# Designing an antibody Fv against BolA-like protein 3

The target is BolA-like protein 3 from Panagrolaimidae.

Target sequence: MGPPTTTLAEKHIVSKLKEAFKKAKIVEAEDISGGCGSMYKVRVEAPEFSGKLKVQQHKMVTDCLKEDIKNWHGIVIETKAV

Starting design, with VH and VL each numbered sequentially: VH: QVQLQESGPGLVKPSETLSLTCTVSGGSISSTSSPWGWIRQPPGKGLEWIGSIYSEGTTNYNPSLKSRVTISVDTSKNQFSLKMNSMTAADTAVYYCARDIYIVFFSIGYSLSSVFDYWGQGTLVTVSS VL: QSALTQPPSVSGAPGQRVAISCTGSSANILKKNPVHWYQQLPRTAPKLLIYGTTMRLSGVPDRFSGSQSGTSASLVITGLQPEDEADYFCQSYDNSEQAAVFGTGTKVTVL

Here is the predicted structure of the unmutated complex.
């Protein structure tokens, strides 16, 4: 259950993360910059994170989004091995 | 809204161990992958980060304090705790727990930072004979 | 010795502009990491105002602004009001130590 309205940018991010983490149980993305598109929060719960340190898990996410983040101020990344 | 509350003794004798607990309400430690932190402030002085813990038990500690600090989490009680050994008068401070949002920033190139968006009200711990 | 140095105090009359500097004693911290700012009212916990150098939290007046250049960062308060009288702390991150680092603190006095 995401927000009532999801932007095209948020849907794009979710789509890219789902393609990269095909076994993920949860993939969410939220613009936390008030609609400016400069800050995002992403949540990925996936078995692909098993046995990896948090820094490694976050790098996997940012590598997936490396072209998108060129236009961002920052990202809040929440990951969980499931 | 997430709220944090510190609890523990306000007086500790020199050389003994401080034990504090932070109770989280309005949210669940296990439902987020953001870490949870301890920060202290000696009277009339600045803030010092002590350490942070994730819900699965991974910790990061201030290197200057690491040898005598242990942070633990009990997700079933929605609490995380601080133990600090070998207390001295220099450790007298207000101790805060806080939610630690770990953010990747791109504005100065790729960089990481803790940001503390919710704080407990703090508890004064005095180290005195 | 704190890695981030702030002036101990600044003052201004209501309506004036004050600026609080935050300077890294290590050349790399503020060259590589953004700065965050906290307001601490007397006998209360710090409260996050600005993160990522420029991003104001919801509810923070736009008379508060942040900037960063080189090894230095600044918090500016325009239109200074009596309720702005507080201690202000900058905070950044030391990547090599994986540690949050706080500034020395600045007391803002409204005359």
């Amino acid at each position: 259950m995401g927000p009532p309205t999801t932007t095209l940018a948020e849907k794009h991010i979710v789509s890219k993360l789902k393609e990269a983490f095909k076994k993920a149980k949860i993939v969410e993305a939220e613009d936390i910059s008030g609609g400016c598109g400069s800050m995002y929060k992403v949540r990925v719960e996936a078995p692909e994170f098993s046995g990896k340190l948090k820094v490694q898990q976050h790098k996997m996410v940012t590598d997936c989004l490396k072209e998108d983040i060129k236009n961002w101020h920052g990202i809040v990344i929440e990951t969980k091995a499931v | 809204q997430v709220q944090l509350q510190e609890s523990g003794p306000g007086l500790v004798k020199p050389s003994e161990t401080l034990s504090l607990t932070c109770t989280v309400s309005g949210g669940s430690i296990s439902s987020t992958s953001s870490p949870w932190g301890w920060i202290r402030q000696p009277p009339g002085k600045g803030l010092e980060w002590i350490g942070s813990i994730y819900s699965e038990g991974t910790t990061n500690y201030n290197p200057s304090l690491k040898s005598r600090v242990t942070i633990s989490v009990d997700t079933s009680k929605n609490q995380f705790s601080l133990k600090m050994n070998s207390m001295t008068a220099a450790d007298t401070a207000v101790y805060y727990c806080a939610r630690d949002i770990y953010i990747v920033f791109f504005s100065i190139g790729y960089s990481l930072s803790s940001v503390f968006d919710y704080w407990g009200q703090g508890t004064l711990v005095t180290v005195s004979s | 010795q704190s890695a981030l140095t702030q002036p101990p105090s600044v003052s201004g009359a209501p309506g004036q502009r004050v600026a609080i500097s935050c300077t890294g004693s290590s050349a790399n911290i503020l060259k590589k990491n953004p700065v965050h700012w906290y307001q601490q009212l007397p006998r209360t916990a710090p409260k996050l105002l600005i993160y990522g150098t420029t991003m104001r939290l919801s509810g923070v007046p736009d008379r508060f602004s942040g900037s960063q250049s080189g090894t230095s960062a600044s918090l500016v308060i325009t239109g200074l009001q009596p309720e702005d009288e507080a201690d202000y702390f900058c905070q950044s991150y030391d990547n090599s130590e994986q540690a949050a680092v706080f500034g020395t603190g600045t007391k803002v006095t409204v005359l």

All structures and binding outcomes here are computed predictions, and none comes from an assay.

## Round 1

Problem: Is predicted binding enhanced by VH S33R + VL Y51I?

Solution: No, it is diminished, and the starting design remains the reference. VH Ser33 lies against target Glu78 and Thr79, hydrogen-bonding to the Thr79 backbone. Arginine touches Glu78 and Lys80 but gives up that bond, and VH Thr32 loses its own bond to Glu78. VL Ile51 meets target Met39 as tyrosine does. The lost bonds may matter, though neither edit is tested alone.

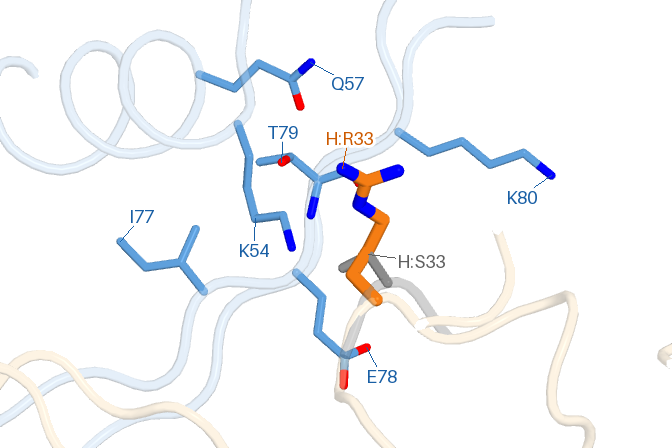
VH S33R near target Glu78, Thr79 and Lys80, with the old side chain gray, the new one orange and the target's residues blue. These views use one predicted model apiece and draw its polar contacts as dashes; a bond that most other predictions lack is treated as absent in the text.

## Round 2

Problem: Is VH F105T expected to be deleterious to binding?

Solution: Yes, severely so. VH Phe105, in CDR-H3, rests against His73 in a target loop. With threonine, the complex cannot be modelled with confidence. A small polar side chain probably cannot replace the broad face of the ring.

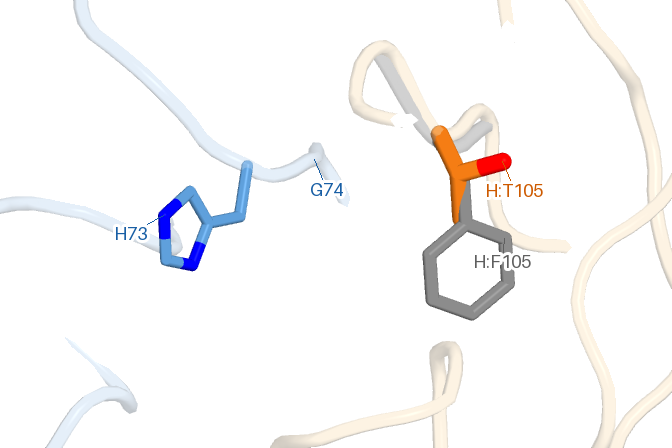
VH F105T with target His73 and Gly74.

## Round 3

Problem: Should the VH E56W variant bind worse than the reference?

Solution: Yes, it is predicted to bind far worse. VH Glu56, in CDR-H2, forms a salt bridge with Lys54 on a target helix. Tryptophan yields no reliable binding arrangement. Losing the complementary charge is a likely cause, although the added bulk could contribute.

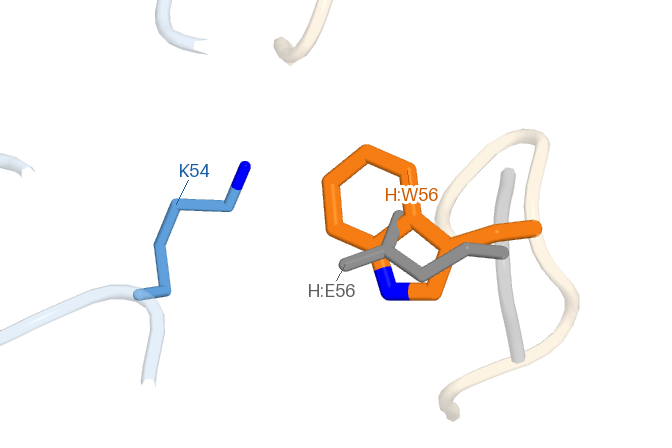
VH E56W with target Lys54.

## Round 4

Problem: Does VH Y54W sacrifice predicted binding strength?

Solution: No, strength is roughly preserved, and the reference stays as it is. Both rings lie against target Lys54, suggesting that either aromatic face suits the lysine's hydrocarbon stem. Elsewhere, VH Tyr102 gains contact with target His58, while VH Thr32 loses its bond to target Glu78.

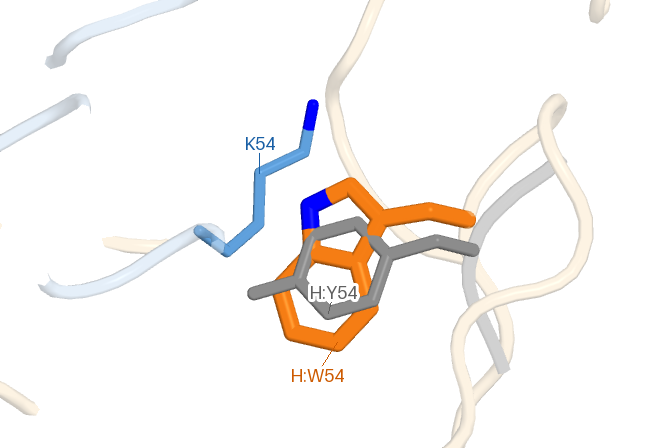
VH Y54W with target Lys54.

## Round 5

Problem: If we swap in VH Y54R + F106Y, does the modelled binder hold on any differently?

Solution: Yes, it is predicted to hold far less well. In the reference, VH Tyr54 contacts target Lys54, while VH Phe106 nestles against target Ile69 and the stretch from Trp72 to Ile75, making a backbone bond with His73. The variant has no dependable placement. Arginine may repel the lysine, and tyrosine's hydroxyl may fit poorly, but this round cannot separate the two.

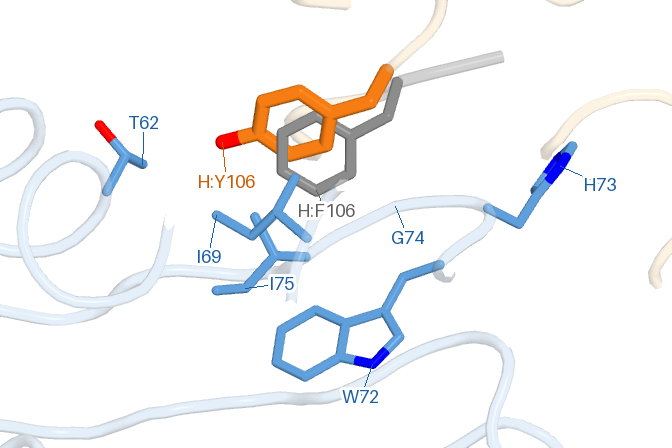
VH F106Y with target Thr62, Ile69 and Trp72 through Ile75.

## Round 6

Problem: Does VH T58I + V115I enhance predicted binding?

Solution: Yes, and this becomes the reference. VH Thr58 has no consistent target contact, whereas isoleucine reaches target Lys54, plausibly adding nonpolar cover along its stem. VH position 115 makes no lasting contact with either side chain. VH Ser33 also gains a hydrogen bond to target Glu45, and VH Tyr102 meets target His58. The gain belongs to the pair of edits.

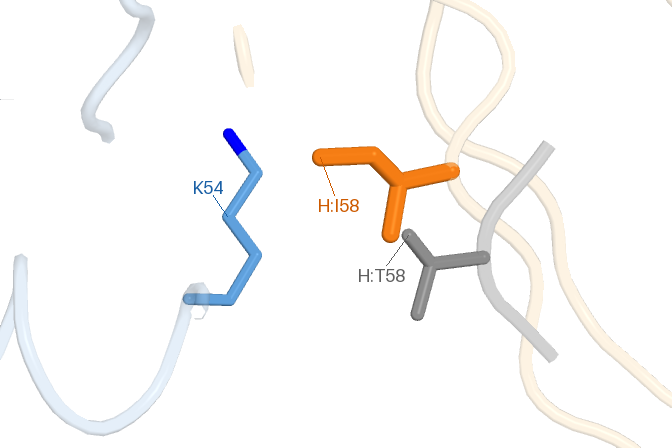
VH T58I with target Lys54.

## Round 7

Problem: Is VH S33L + VH S34K + VL Q98L deleterious to predicted binding?

Solution: No, it is advantageous, and all three edits carry forward. VH Leu33 trades serine's hydrogen bonding for broader packing across target Arg43, Glu45, Glu78, Thr79 and Lys80. Charged residues have hydrocarbon stems, which can suit leucine. VH Lys34 replaces a hydrogen bond to target Glu78 with a salt bridge and packing, despite the like charge of target Lys41 nearby.

VL Leu98 settles against target Val55, which glutamine only grazes, and VH Tyr110 gains target Lys59. Together these changes apparently outweigh the lost contacts of VH Thr32 with target Glu78 and VH Val104 with target Ile77.

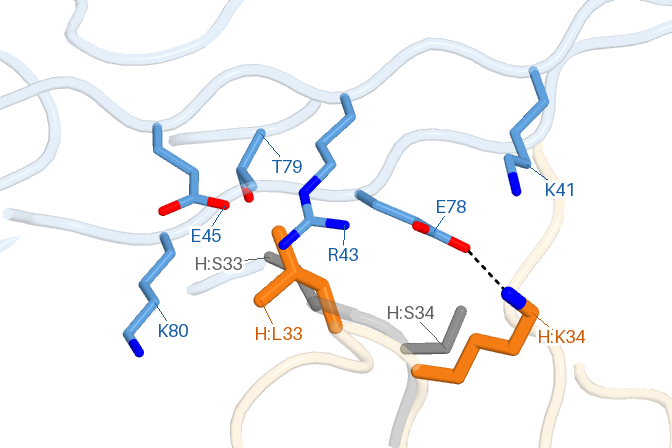
VH S33L + S34K with target Lys41, Arg43, Glu45 and Glu78 through Lys80.

## Round 8

Problem: Would you expect VH S31T + I103T + Y110F to bind worse than the reference?

Solution: Yes, far worse in the prediction. VH Thr31 keeps the backbone bond to target Arg43. VH Thr103 still touches target Val76, but is smaller and more polar than isoleucine, and VH Ile101 loses contact with that valine. VH Phe110 keeps target Thr62 but loses Lys59. Poorer nonpolar cover of Val76 is one possible cause among these changes.

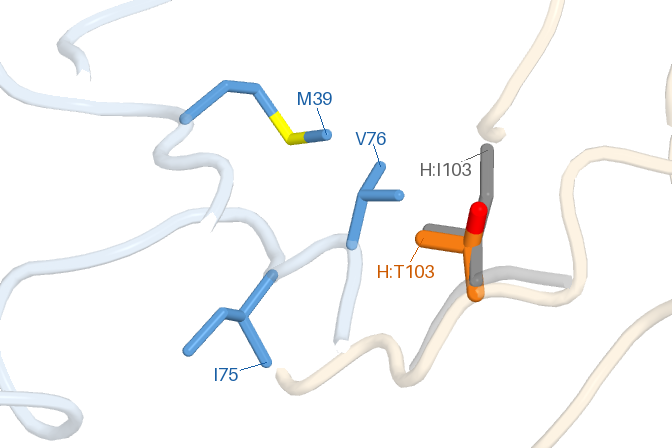
VH I103T with target Met39, Ile75 and Val76.

## Round 9

Problem: Does VH K34W + Y110N sacrifice computed binding strength?

Solution: Yes, a great deal of it. VH Trp34 touches target Glu78 but cannot make lysine's salt bridge. VH Asn110 gives up tyrosine's contacts with target Lys59 and Thr62, and merely brushes Ile69. Either loss could be costly.

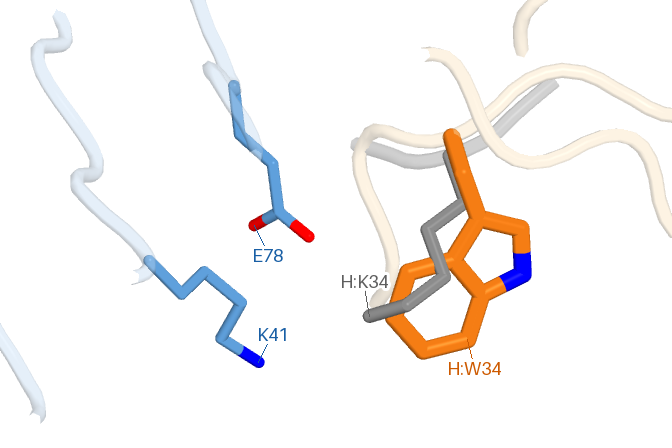
VH K34W with target Lys41 and Glu78.

## Round 10

Problem: If we swap in VH F106Y alone, does the predicted hold change?

Solution: Yes, it weakens greatly. Tyrosine keeps target Ile69 and the backbone bond with His73, but loses phenylalanine's packing along Trp72 to Ile75. VH Tyr110 leaves target Lys59 and Thr62, and VH Lys34 no longer packs against target Glu78. A new backbone bond from VH Ser107 to target His73 does not compensate. The largely nonpolar site seems to accommodate the hydroxyl poorly.

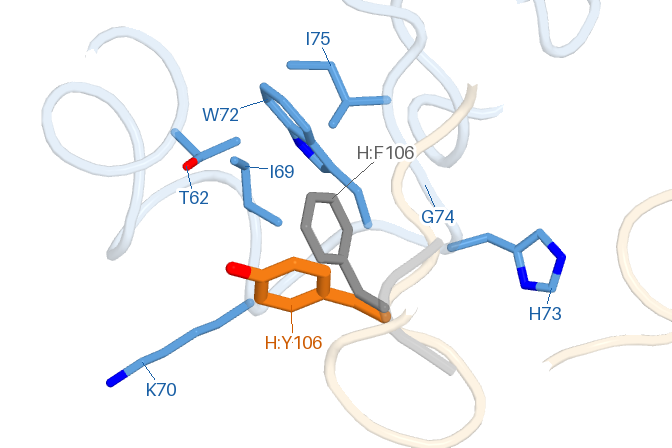
VH F106Y with target Thr62, Ile69, Lys70 and Trp72 through Ile75.

## Round 11

Problem: Is modelled binding enhanced by VH Y102I?

Solution: Yes, enhanced, and the variant becomes the reference. Like tyrosine, isoleucine contacts target His58, but it adds a backbone-to-backbone hydrogen bond with Ile77 in a target strand. Beta-branched residues favor an extended backbone, so isoleucine may help CDR-H3 pair with that strand.

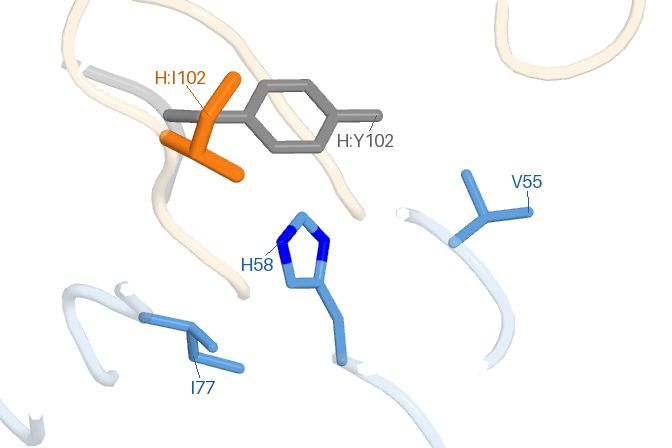
VH Y102I with target Val55, His58 and Ile77.

## Round 12

Problem: Is VH K34S + I102M predicted to be deleterious?

Solution: Yes, deleterious. VH Ser34 offers target Glu78 a hydrogen bond in place of the salt bridge. VH Met102 only skims target His58 and Ile75 through Ile77, and the backbone bond disappears. This fits a preference for branching at VH position 102, though the lost charge could also be responsible.

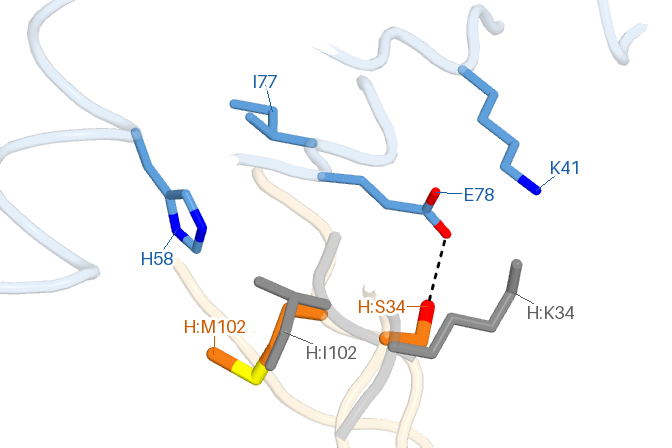
VH K34S + I102M with target Lys41, His58, Ile77 and Glu78.

## Round 13

Problem: With VH Ile102 now in place, should VH F106Y bind worse than the reference?

Solution: Yes, it is predicted to bind worse. Here VH Phe106 contacts target Thr62, Ile69, Trp72, Gly74 and Ile75, and bonds to the His73 backbone. Tyrosine retains only Ile69, although VH Val104 picks up target Thr62. The penalty is smaller than in round 10, but the hydroxyl again appears to be a poor fit.

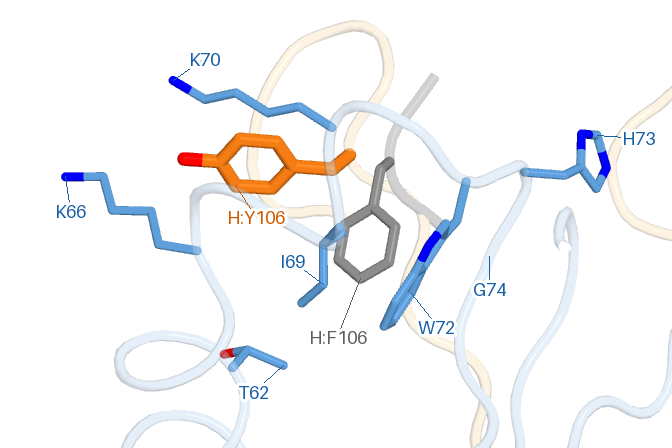
VH F106Y with target Thr62, Lys66, Ile69, Lys70 and Trp72 through Gly74.

## Round 14

Problem: Does VH L33Y + I103F sacrifice expected binding strength?

Solution: Yes, heavily. VH Tyr33 hydrogen-bonds to target Glu45 but loses Thr79. VH Phe103 spreads beyond target Val76 to Ile32, Met39, Gly74 and Ile75, and VH Phe106 gains target His73. However, the backbone bonds from VH Ser31 to target Arg43 and VH Ile102 to target Ile77 vanish. VH Lys34 also packs less against target Glu78 and approaches the positive Arg43. The larger rings may gain surface while displacing their neighbors.

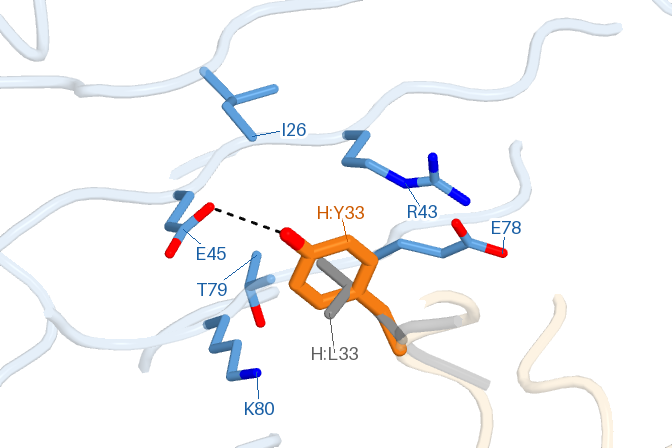
VH L33Y with target Ile26, Arg43, Glu45 and Glu78 through Lys80.

## Round 15

Problem: If we swap in VH I58R + VL G52V, is the binder expected to hold on differently?

Solution: Yes, its predicted hold is much poorer. In the reference, VH Ile58 lies against target Lys54 and VL Gly52 lightly touches target His73. The model finds no convincing arrangement for the variant. Arginine could repel the lysine, or valine could crowd a space that suits glycine.

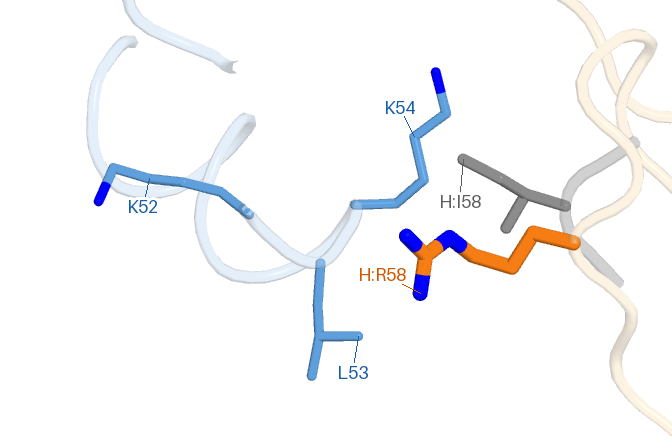
VH I58R with target Lys52, Leu53 and Lys54.

## Round 16

Problem: Is predicted binding enhanced by VH Y54T + F105Y + L112G?

Solution: No, it is greatly diminished. The edits remove the ring beside target Lys54, add a hydroxyl to the ring against target His73, and delete a leucine that grazes target Val55 and His58. No trustworthy complex emerges, so there are no new contacts to show which change matters most.

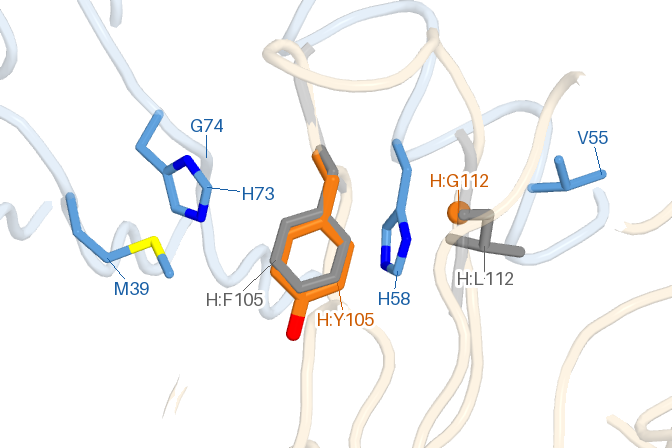
VH F105Y + L112G with target Met39, Val55, His58, His73 and Gly74.

## Round 17

Problem: Is VH F105P deleterious to modelled binding?

Solution: Yes, strongly. Where phenylalanine packs against target His73, proline hardly reaches His73 or Gly74. VH Phe106 gains target His73 but loses Gly74 and Ile75, and VH Lys34 loses packing against target Glu78. New contacts from VH Tyr110 to target Ile69 and VH Leu112 to target His58 do not rescue it. As with threonine, the missing ring probably matters, and proline may also distort the loop.

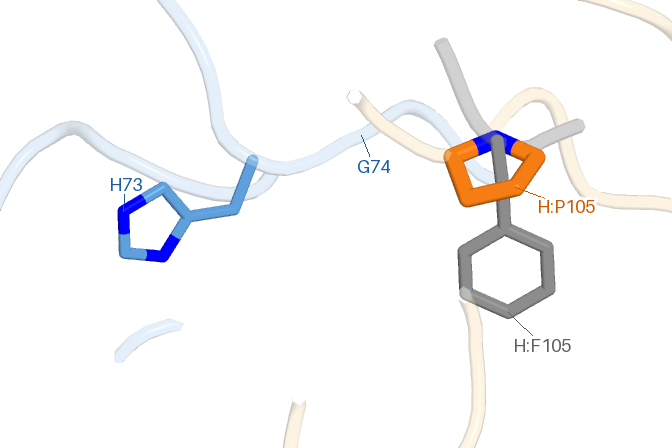
VH F105P with target His73 and Gly74.

## Round 18

Problem: Should VH K34S + I58T + I102Y bind worse than the reference?

Solution: Yes, it is predicted to bind worse, so the reference stands. Restoring these starting residues removes the salt bridge to target Glu78, most of the contact between VH position 58 and target Lys54, and the backbone bond to target Ile77. VH Leu33 also loses target Thr79, while VH Phe106 gains target His73. The result supports the three reference residues as a group.

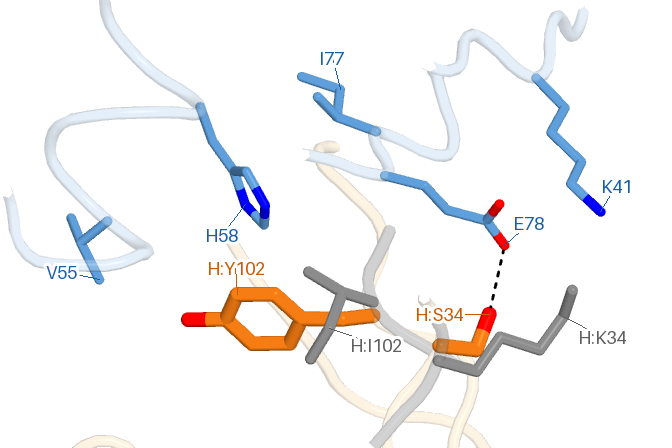
VH K34S + I102Y with target Lys41, Val55, His58, Ile77 and Glu78.

## The best design and what the predictions favor

The best design comes from round 11 and carries VH S33L + S34K + T58I + Y102I + V115I with VL Q98L. Its interface is modelled with confidence, and its predicted binding is far better than that of the start.

Final design: VH: QVQLQESGPGLVKPSETLSLTCTVSGGSISSTLKPWGWIRQPPGKGLEWIGSIYSEGITNYNPSLKSRVTISVDTSKNQFSLKMNSMTAADTAVYYCARDIIIVFFSIGYSLSSIFDYWGQGTLVTVSS VL: QSALTQPPSVSGAPGQRVAISCTGSSANILKKNPVHWYQQLPRTAPKLLIYGTTMRLSGVPDRFSGSQSGTSASLVITGLQPEDEADYFCQSYDNSELAAVFGTGTKVTVL

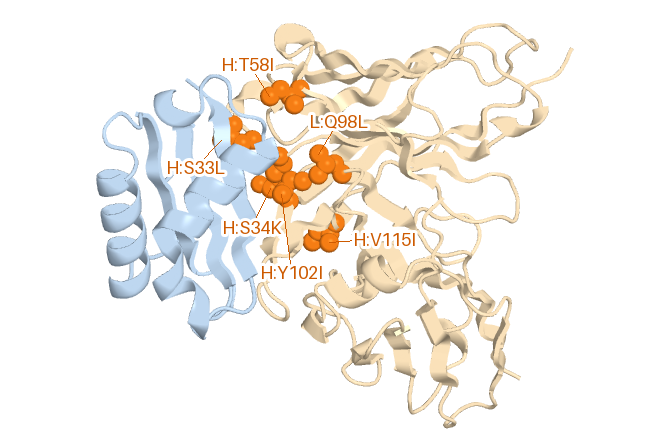
The whole final complex, with the target pale blue, the binder pale orange and the side chains that differ from the start as orange spheres.

The predictions favor a nonpolar CDR-H3 that pairs with the target's strand. VH Ile102 and Val104 make backbone bonds with target Ile77 and Ile75, while VH Ile101 and Ile103 cover target Val76. Single edits give the clearest support to isoleucine at VH 102, phenylalanine at VH 105 against target His73, and phenylalanine at VH 106 beside target Ile69 and Trp72.

Around target Lys54, the model favors an acidic residue at VH 56 and accepts tyrosine or tryptophan at VH 54. Evidence from combined edits also supports isoleucine at VH 58, leucine at VH 33, lysine at VH 34 facing target Glu78, tyrosine at VH 110 against target Lys59 and Thr62, and leucine at VL 98 against target Val55.

The predictions argue against threonine or proline at VH 105, a hydroxyl on the VH 106 ring, and tryptophan in place of VH Glu56. More tentatively, they disfavor positive charge beside target Lys54 and extra bulk that gains contacts at the expense of backbone hydrogen bonds.